The starting design is a 65-residue minibinder set against an SgcJ/EcaC family oxidoreductase from Gemmatimonadota. Every structure and every binding outcome described here is computed; nothing has been measured, and whether any of these designs really binds is unknown.

Target sequence: MPADLAPGDRAALESIVRQLEAAWNAMDGSAFAAPFAGDADFVTIRGEHLRGRPAIAAGHAAIFRTIYAGSTNHYTIEVARALRPEVALVHVHSLLDAPQGPLAGRHGARFSLVLTKEPGRWEIAALHNTLEAQQGPPH

Starting binder sequence: PRKLTDEEIDALLRVFRNFFYFDNSHVSEDELRDWIRENPDDFYDVLIWLMESSDDGGFFRRRRS

Co-folded model of the target and the binder:
Amino acid sequence: MPADLAPGDRAALESIVRQLEAAWNAMDGSAFAAPFAGDADFVTIRGEHLRGRPAIAAGHAAIFRTIYAGSTNHYTIEVARALRPEVALVHVHSLLDAPQGPLAGRHGARFSLVLTKEPGRWEIAALHNTLEAQQGPPH
Amino acid sequence: PRKLTDEEIDALLRVFRNFFYFDNSHVSEDELRDWIRENPDDFYDVLIWLMESSDDGGFFRRRRS
Repeated sequence: MPADLAPGDRAALESIVRQLEAAWNAMDGSAFAAPFAGDADFVTIRGEHLRGRPAIAAGHAAIFRTIYAGSTNHYTIEVARALRPEVALVHVHSLLDAPQGPLAGRHGARFSLVLTKEPGRWEIAALHNTLEAQQGPPH
Repeated sequence: PRKLTDEEIDALLRVFRNFFYFDNSHVSEDELRDWIRENPDDFYDVLIWLMESSDDGGFFRRRRS
């Protein structure tokens, strides 16, 4: 039961997810990285481990100019719950629409966020990206 | 526009592999290479940025400052 978040904390976590979405849709790598902790961990879909807000910003700036140029993303929070009063877990579904190139199309994915509450604000300590489950049953 | 070398295309692919957000297993690496090769101007600025930032250390494993 993910019902333990205080009302203000839930709003803050939701605001961070909207901030990530808005930054993607603006093609702004620095804005995308802004809610991350300075030493945040970022695990990519390919299992690579990136460390630090500067790497997250620069990598997103690069992909926003190239493989995801003109793309849009829509984030849906599937789970948001407190693990501790100052630690939260959020699971997000991403629907990415890439307009052209060999990666063109509509793509689903999921990522998890571990967030920590610092004085006056929440920030992302870790993001883990993963594949979305296959659509439909095997049979 | 100048042609990218195979080494430059490899460097770009290493960056992009870290930032795929979805299953792209249906897209062959040759298709990605051809796309980069056929659109060098779209990738040239990112390649310059990557080469200039290689002194940051730790951004990508192949970098040393």

The binder sits on the target with three helices and the loops between them. From helix 1, F16 lies against the target's T66 and I67, and F19 reaches the target's L50, G59, H60 and I63. The loop that follows is rich in aromatic residues. F20 covers I67 and L103, Y21 contacts W24, F42 and N129 and hydrogen-bonds to H60 and Y68, and F22 meets Y68, L103 and H107. V27, L32 and W35 gather around the target's P102. Helix 3 runs along a target helix lined with alanines: V46 and W49 face A58 and A62, while D45 forms a salt bridge with R65. Near the binder's C-terminus, F59 touches A55. One feature looks awkward on paper: the binder's R17 lies close to the target's R46, and both are positively charged.

This starting design is the first baseline. Each mutant below carries a single substitution in the baseline of the moment and is compared with that baseline.

## Mutant 1: F59G

F59 sits in the C-terminal loop, where its ring rests against the target's A55. The substitution to glycine removes the whole side chain.

The modelled interface is essentially unchanged, and the baseline stays as it is. G59 makes no lasting contact with the target. A single contact with a small alanine probably contributes little in this pose, so losing it costs little.

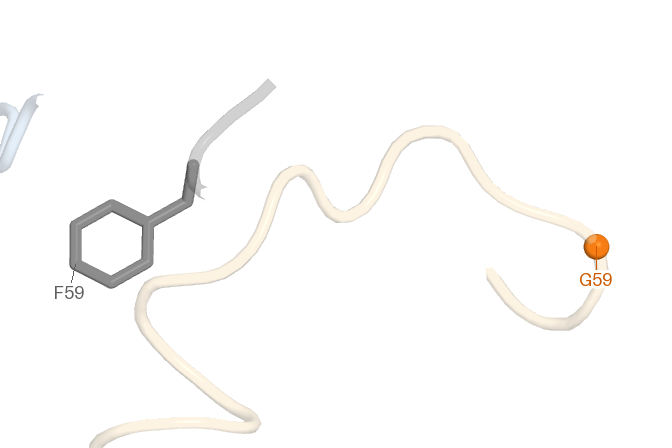
F59G, with the old side chain in gray and the new residue in orange; no target residue lies close enough to be drawn. Throughout, dashed lines are the polar contacts of just the one model drawn; the text goes by what most predictions agree on, which may be fewer bonds.

## Mutant 2: W49L

W49 is on helix 3, with its large ring system against the target's A58 and A62. The substitution puts a smaller, still greasy leucine in its place.

The mutant is a better predicted binder and becomes the new baseline. L49 now touches A61, while the neighboring L50 of the binder takes up contacts with A58 and A62, and F59 adds one with the target's G59. W35 gives up its contact with G101. A likely reason is size: leucine takes less room than tryptophan beside a surface of small residues, which may let neighboring side chains come closer.

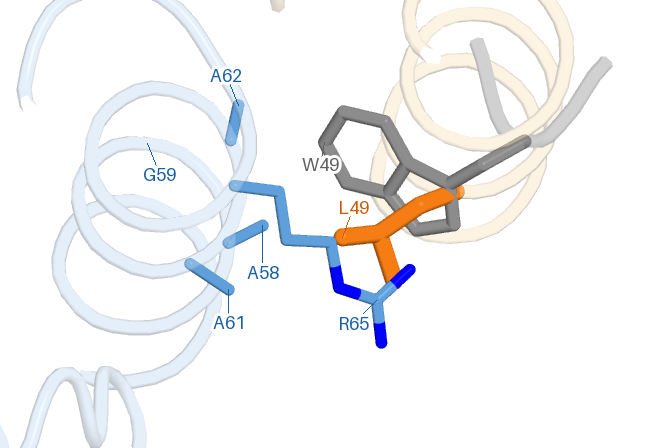
W49L, shown with the target's A58, G59, A61, A62 and R65.

## Mutant 3: L50F

In the new baseline, the binder's L50 on helix 3 touches the target's A58 and A62. This substitution keeps the position nonpolar but makes it larger and aromatic.

The modelled interface deteriorates, and the baseline is kept. F50 still reaches A62 and adds G59, but it loses A58. Nearby, F19 lets go of H60 and F59 lets go of A55. The bulkier ring probably fits less well here, at the expense of its neighbors' contacts.

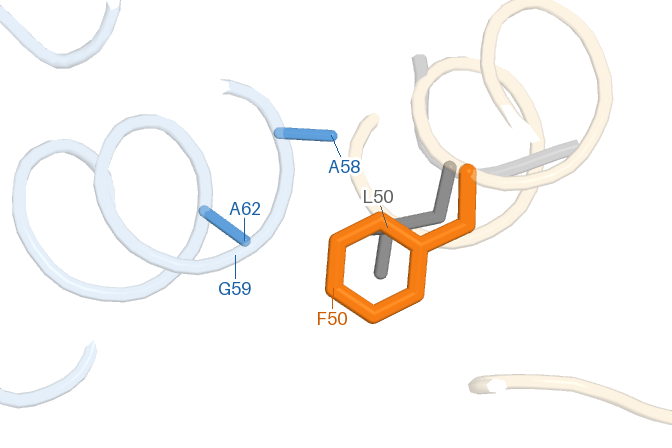
L50F, shown with the target's A58, G59 and A62.

## Mutant 4: L50K

The same leucine, with the same contacts to A58 and A62, is now exchanged for lysine, which is long, flexible and positively charged.

This mutant, too, is a poorer predicted binder than the baseline, which does not change. K50 holds no lasting contact with the target. The binder's L32 loses P102, V46 loses R65 and L49 loses A61, while Y21 gains F42 and W35 gains G101. A charged side chain has little to gain beside alanines, which is the probable reason it does not replace leucine's nonpolar contacts.

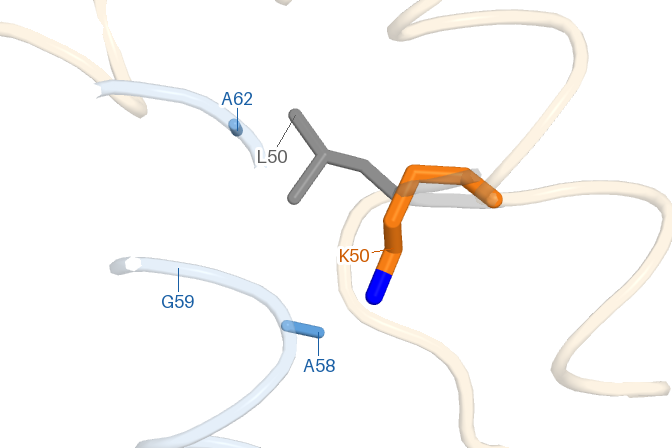
L50K, shown with the target's A58, G59 and A62.

## Mutant 5: S65Q

S65 is the last residue of the binder and has no settled contact with the target. The substitution to glutamine lengthens the side chain and keeps it polar and uncharged.

The prediction barely moves, so the baseline stands. Q65 finds no lasting partner either, and the only recorded shift is a contact between W35 and the target's G101. The likely reading is that this chain end lies outside the working interface.

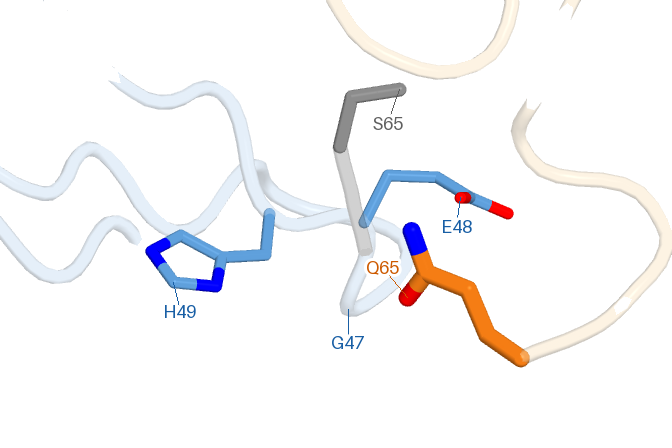
S65Q, shown with the target's G47, E48 and H49.

## Mutant 6: F16L

F16, on helix 1, lies against the target's A62, I63, T66 and I67 in the current baseline. Leucine is also nonpolar, but smaller and not aromatic.

The modelled interface improves, and L16 is carried forward. The new side chain itself touches only I67, so the gain does not come from more contacts at this position. Next to it, N18 now makes a backbone hydrogen bond to T44 and a backbone-to-backbone one with R46, and F19 reaches T44. In exchange, N18 loses its side-chain packing against T44, F19 loses H60, and Y21 loses its hydrogen bond to H60. Perhaps the smaller residue lets helix 1 settle where its backbone can bond to the target.

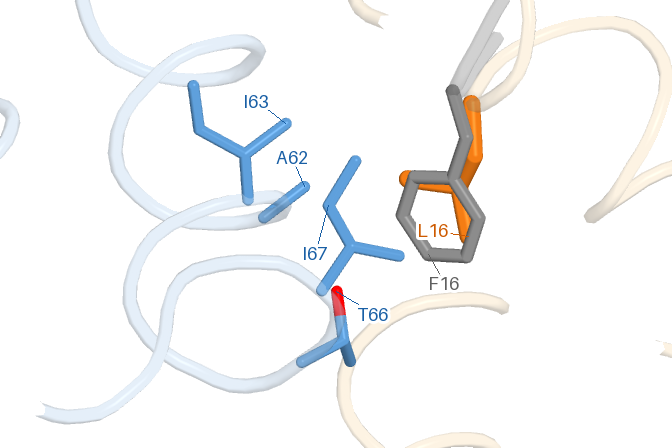
F16L, shown with the target's A62, I63, T66 and I67.

## Mutant 7: D45E

D45, on helix 3, forms a salt bridge with the target's R65. Glutamate carries the same negative charge on a side chain one carbon longer.

The mutant performs about as well as the baseline, which remains in place. E45 makes only a marginal contact with R65, so the clear salt bridge is gone from the model. Since the charge is still suited to a nearby arginine, general attraction may make up for the looser contact.

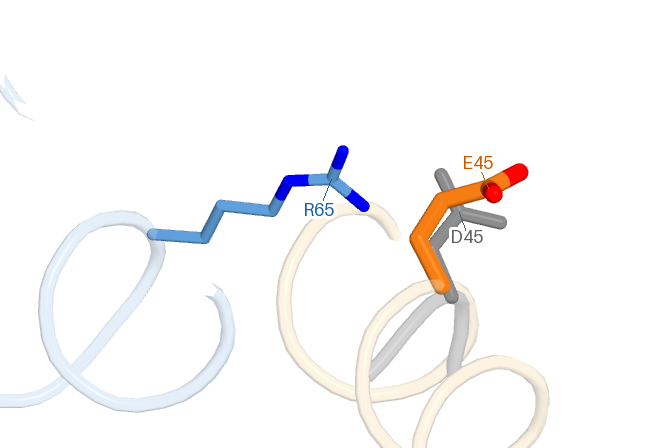
D45E, shown with the target's R65.

## Mutant 8: Y21P

Y21, in the loop after helix 1, is one of the most connected residues in the baseline. Its ring lies among the target's I45, Y68, L96, H107 and A109, its backbone hydrogen-bonds to Y68, and it also hydrogen-bonds to N129. Proline is compact, rigid and nonpolar.

The outcome is a much poorer predicted binder, and Y21 stays. P21 touches L103 and L131 instead, and both hydrogen bonds disappear. The adjacent F22 also loses its backbone hydrogen bond to R46 and its contacts with L103 and H107, although L16 picks up A62, I63 and T66. Proline offers neither tyrosine's aromatic ring nor its hydroxyl, which probably explains much of the loss.

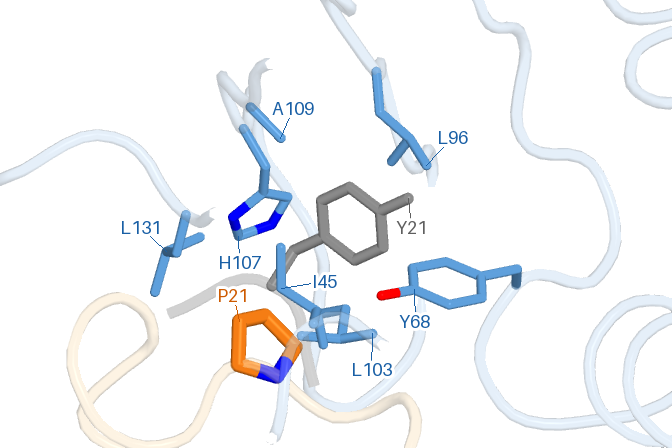
Y21P, shown with the target's I45, Y68, L96, L103, H107, A109 and L131.

## Mutant 9: R17L

R17, on helix 1, makes only slight contact with the target's R46, a residue of the same charge. The substitution to leucine removes the binder's charge and leaves a nonpolar side chain.

The modelled interface is worse, and the baseline keeps its arginine. L17 does rest against R46, F19 regains H60, and Y21 gains a hydrogen bond to H60 and a contact with N129. However, the backbone bond between N18 and R46 is lost, as are F19's backbone hydrogen bond to Y68 and its contact with T44. Relieving the like-charge pair evidently does not pay here, possibly because those backbone bonds matter more.

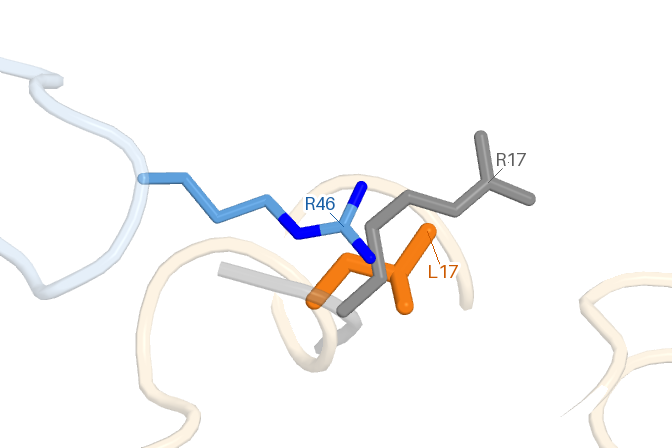
R17L, shown with the target's R46.

## Mutant 10: F20L

F20 follows helix 1 and spreads over the target's R46, I67 and L103. Leucine keeps the greasy character but gives up the aromatic ring.

The prediction drops sharply, so F20 is retained. L20 holds on to L103 alone. V27 gains L103 and the binder's L50 gains A58, but these do not compensate. The smaller side chain probably cannot span all three of the residues that phenylalanine covers.

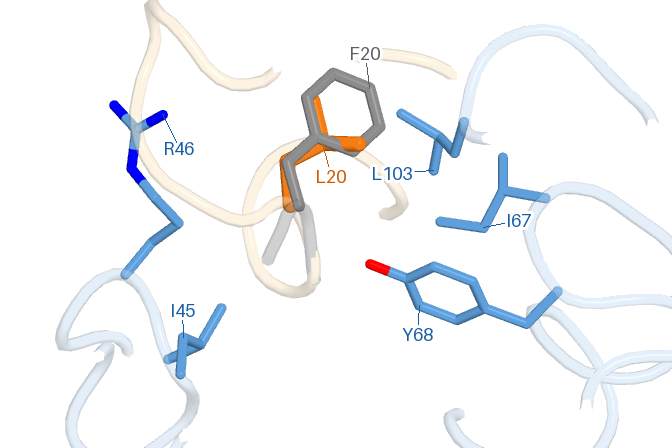
F20L, shown with the target's I45, R46, I67, Y68 and L103.

## Mutant 11: L32P

L32, on helix 2, rests against the target's P102. The substitution replaces it with proline, whose side chain is locked into a ring with the backbone.

This is a far poorer predicted binder, and the baseline holds. P32 still touches P102, and the recorded losses are modest: Y21 gives up A109 and the binder's L50 gives up A62. These contacts do not explain so large a drop. A strain on helix 2 from proline's rigid ring is possible, but it remains a guess.

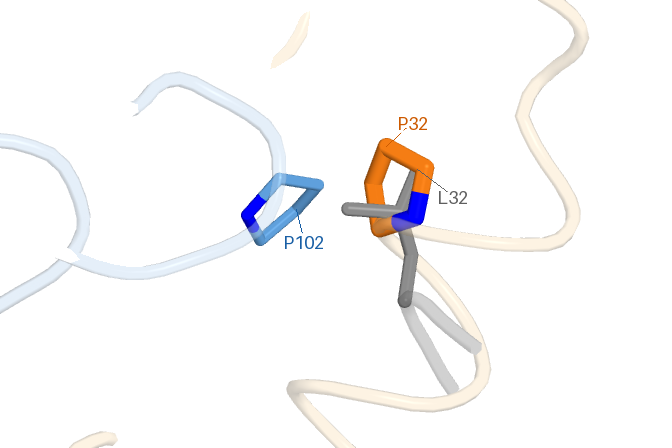
L32P, shown with the target's P102.

## Mutant 12: V27Y

V27 sits in the loop before helix 2, with its small nonpolar side chain against the target's P102. Tyrosine is much larger and brings an aromatic ring and a hydroxyl.

The mutant falls below the baseline in predicted binding, and valine remains. Y27 keeps no steady hold on the target, while Y21 gains a contact with L131. Tyrosine is probably too large to settle where valine meets P102.

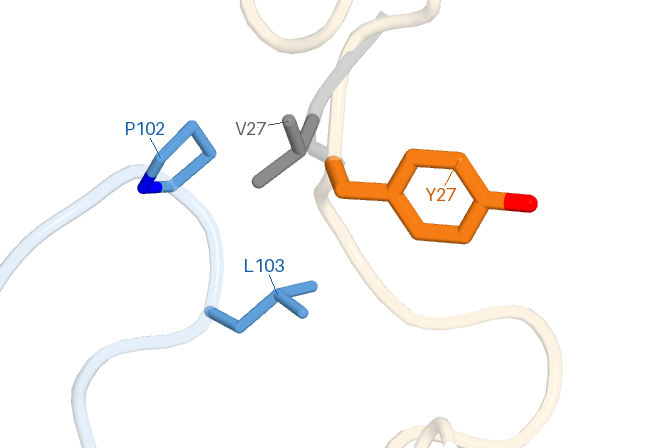
V27Y, shown with the target's P102 and L103.

## Mutant 13: S53Y

S53, near the end of helix 3, grazes the target's A58. The substitution exchanges this small polar residue for a large aromatic one.

The modelled interface deteriorates, and S53 stays in the baseline. Y53 makes a firmer contact with A58, and N18 gains one with T44, so the contacts alone would suggest the opposite result. The bulk of the ring may carry a cost that the contacts do not show.

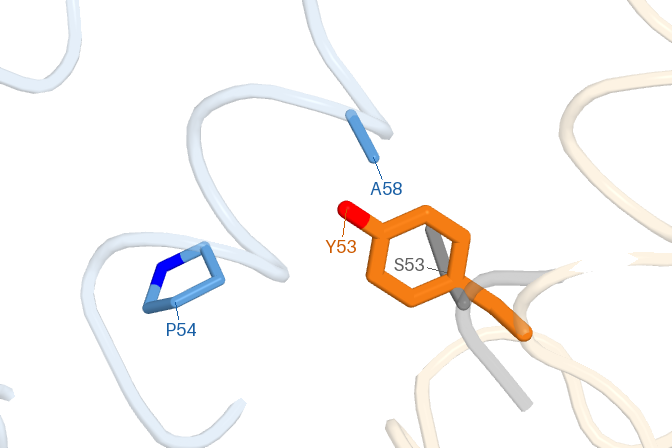
S53Y, shown with the target's P54 and A58.

## Mutant 14: F43P

F43, at the start of helix 3, places its ring against the target's T66. Here it gives way to proline, which is smaller, rigid and not aromatic.

Predicted binding is much weaker than in the baseline, which is unchanged. The model does not settle on a dependable placement for this mutant, so there are no new contacts to interpret. Losing the large aromatic side chain may contribute, but the contacts cannot confirm it.

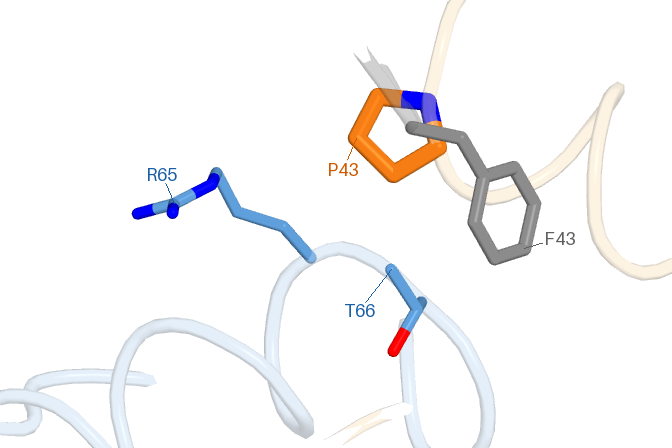
F43P, shown with the target's R65 and T66.

## Mutant 15: V27T

V27 is tested again, still resting against the target's P102. Threonine is close to valine in size and shape but swaps a methyl group for a hydroxyl.

The result is a large step down in the prediction, and the baseline keeps V27. T27 has no lasting contact with the target, and N18 gains one with T44. Because the size hardly changes, the added polarity beside a nonpolar proline is the likelier problem, though the loss of one contact seems small for so large a drop.

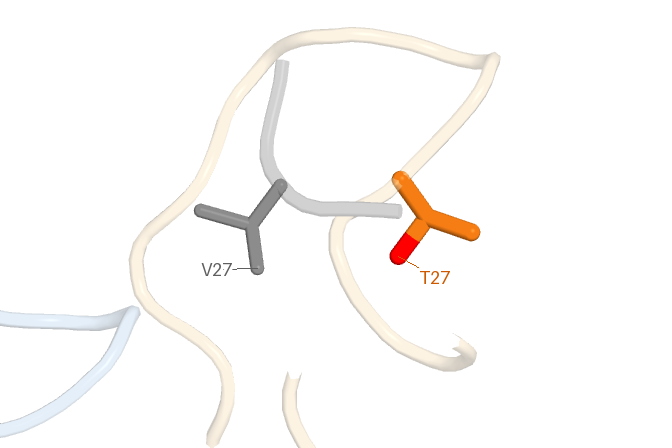
V27T, with the old side chain in gray and the new one in orange; no target residue lies close enough to be drawn.

## Mutant 16: N18A

N18, on helix 1, has a backbone hydrogen bond to the target's T44, a backbone-to-backbone one with R46, and side-chain contact with E48. The substitution to alanine trims the polar side chain to a methyl group.

The mutant is a better predicted binder and becomes the baseline. A18 keeps both backbone bonds and the E48 contact and adds one with T44. Farther along, F60 now touches the target's E48 and L50, and R61 forms a backbone-to-backbone hydrogen bond with H49. The hydrogen bonds at this position never relied on asparagine's side chain, so the smaller residue probably gives up little and lies closer.

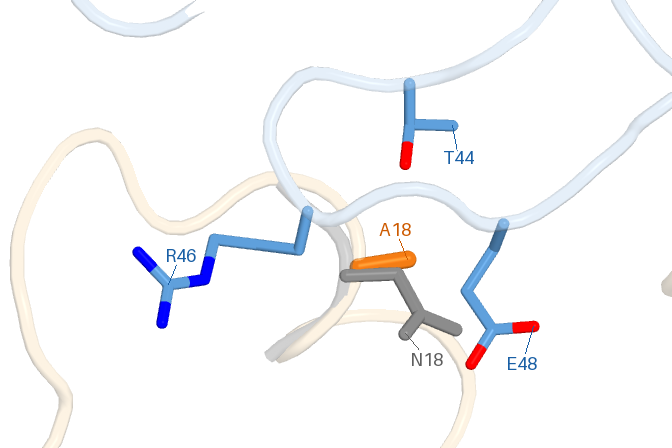
N18A, shown with the target's T44, R46 and E48.

## Mutant 17: W35F

W35, on helix 2, covers the target's T66, I67 and P102. Phenylalanine is aromatic as well, but smaller.

The modelled interface is poorer than the baseline's, and tryptophan is kept. F35 touches only T66. L32 also loses P102 and the binder's L50 loses A62, while L16 gains A62 and I63 and F19 gains H60. The single ring is probably too small to bridge the surface that tryptophan covers.

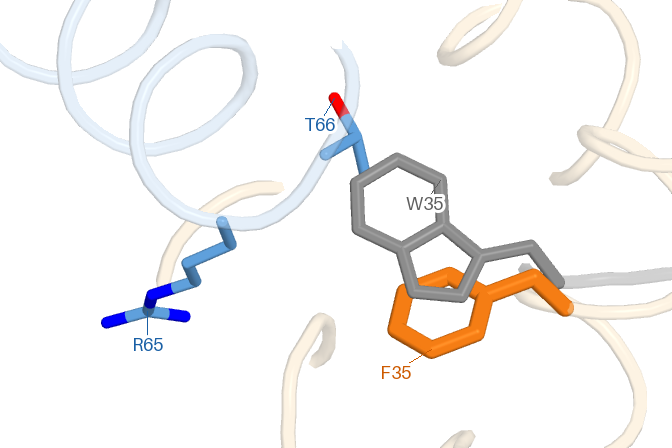
W35F, shown with the target's R65 and T66.

## Mutant 18: Y21P in the current baseline

The tyrosine-to-proline substitution returns, now alongside L16 and A18. Y21 has the same partners as before: I45, Y68, L96, H107 and A109 around the ring, plus hydrogen bonds to Y68 and N129.

It again yields a poorer predicted binder, and Y21 remains. P21 touches L103 and H107, without either hydrogen bond. F60 loses the target's E48 and L50, and R61 loses its bond with H49, while F19 gains H60 and the binder's L50 gains A58. As before, the missing ring and hydroxyl are the likely cause.

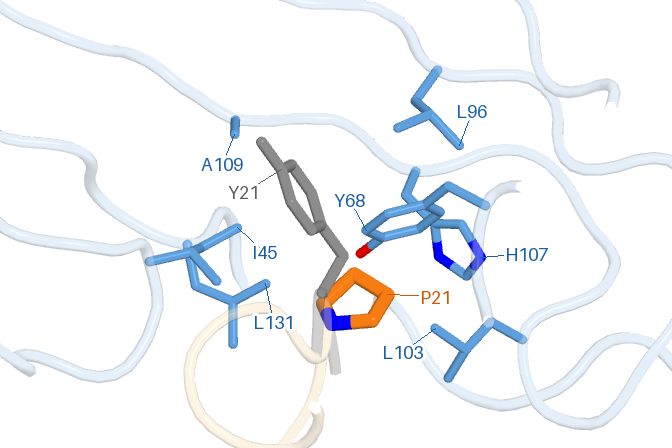
Y21P in the current baseline, shown with the target's I45, Y68, L96, L103, H107, A109 and L131.

## Mutant 19: S53N

S53 makes slight contact with the target's P54 and A58. Asparagine is also polar and uncharged, but somewhat larger.

The modelled interface improves, and N53 enters the baseline. It now has a definite contact with A58. Tyrosine made that contact too and fared worse, so contact alone is not the explanation; asparagine's intermediate size is a plausible one.

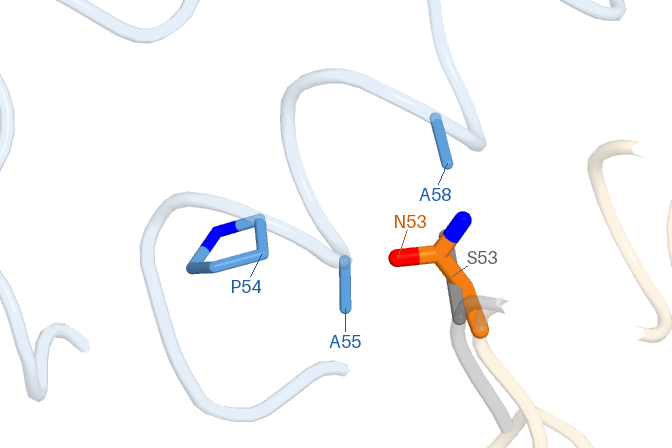
S53N, shown with the target's P54, A55 and A58.

## The final design

The last mutant is the best design overall. It carries F16L, N18A, W49L and S53N, and it is a far better predicted binder than the starting design.

Final binder sequence: PRKLTDEEIDALLRVLRAFFYFDNSHVSEDELRDWIRENPDDFYDVLILLMENSDDGGFFRRRRS

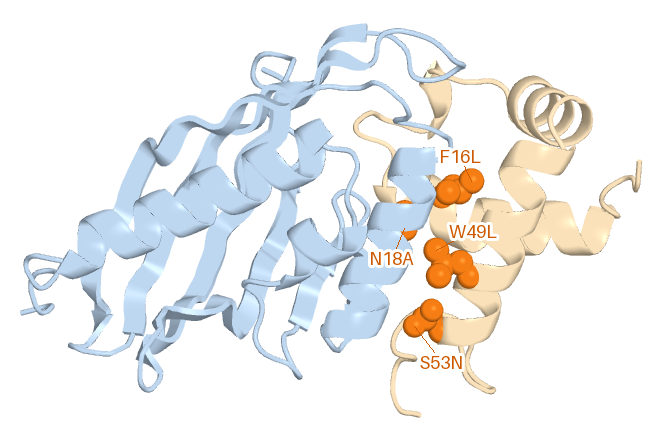
The whole final complex, with the target in pale blue, the binder in pale orange, and the side chains that differ from the start as orange spheres.

## What this target wants from a binder

The predictions favor large aromatic residues in the loop after helix 1 and on helix 2. Position 21 needs tyrosine's ring and hydrogen bonds among I45, Y68, L96, H107, A109 and N129; proline fails there in two baselines. Position 20 needs phenylalanine to span R46, I67 and L103, and position 35 needs tryptophan to cover T66, I67 and P102. In each case the smaller replacement tested does worse.

Against the target's alanine-lined helix, moderate size is favored. Leucine beats tryptophan at position 49, and at position 50 it beats both phenylalanine and lysine. At position 53 asparagine does better than serine, while tyrosine does worse. On helix 1, leucine at 16 and alanine at 18 are preferred over the larger residues they replace, and the backbone bonds to T44 and R46 are worth protecting.

Beside P102, position 27 calls for a small, wholly nonpolar side chain, since both tyrosine and threonine lose the contact. Position 45 wants a negative charge near R65, and aspartate and glutamate serve about equally well. R17 is best left alone despite its like-charged neighbor, at least when the alternative is leucine.

Proline is to be avoided at positions 21, 32 and 43, although the contacts do not explain the last two. Position 65 tolerates change. Position 59 does too in the starting design, but F59 touches more of the target in the final model, at L50, A55, A58 and G59, and glycine has not been retested there.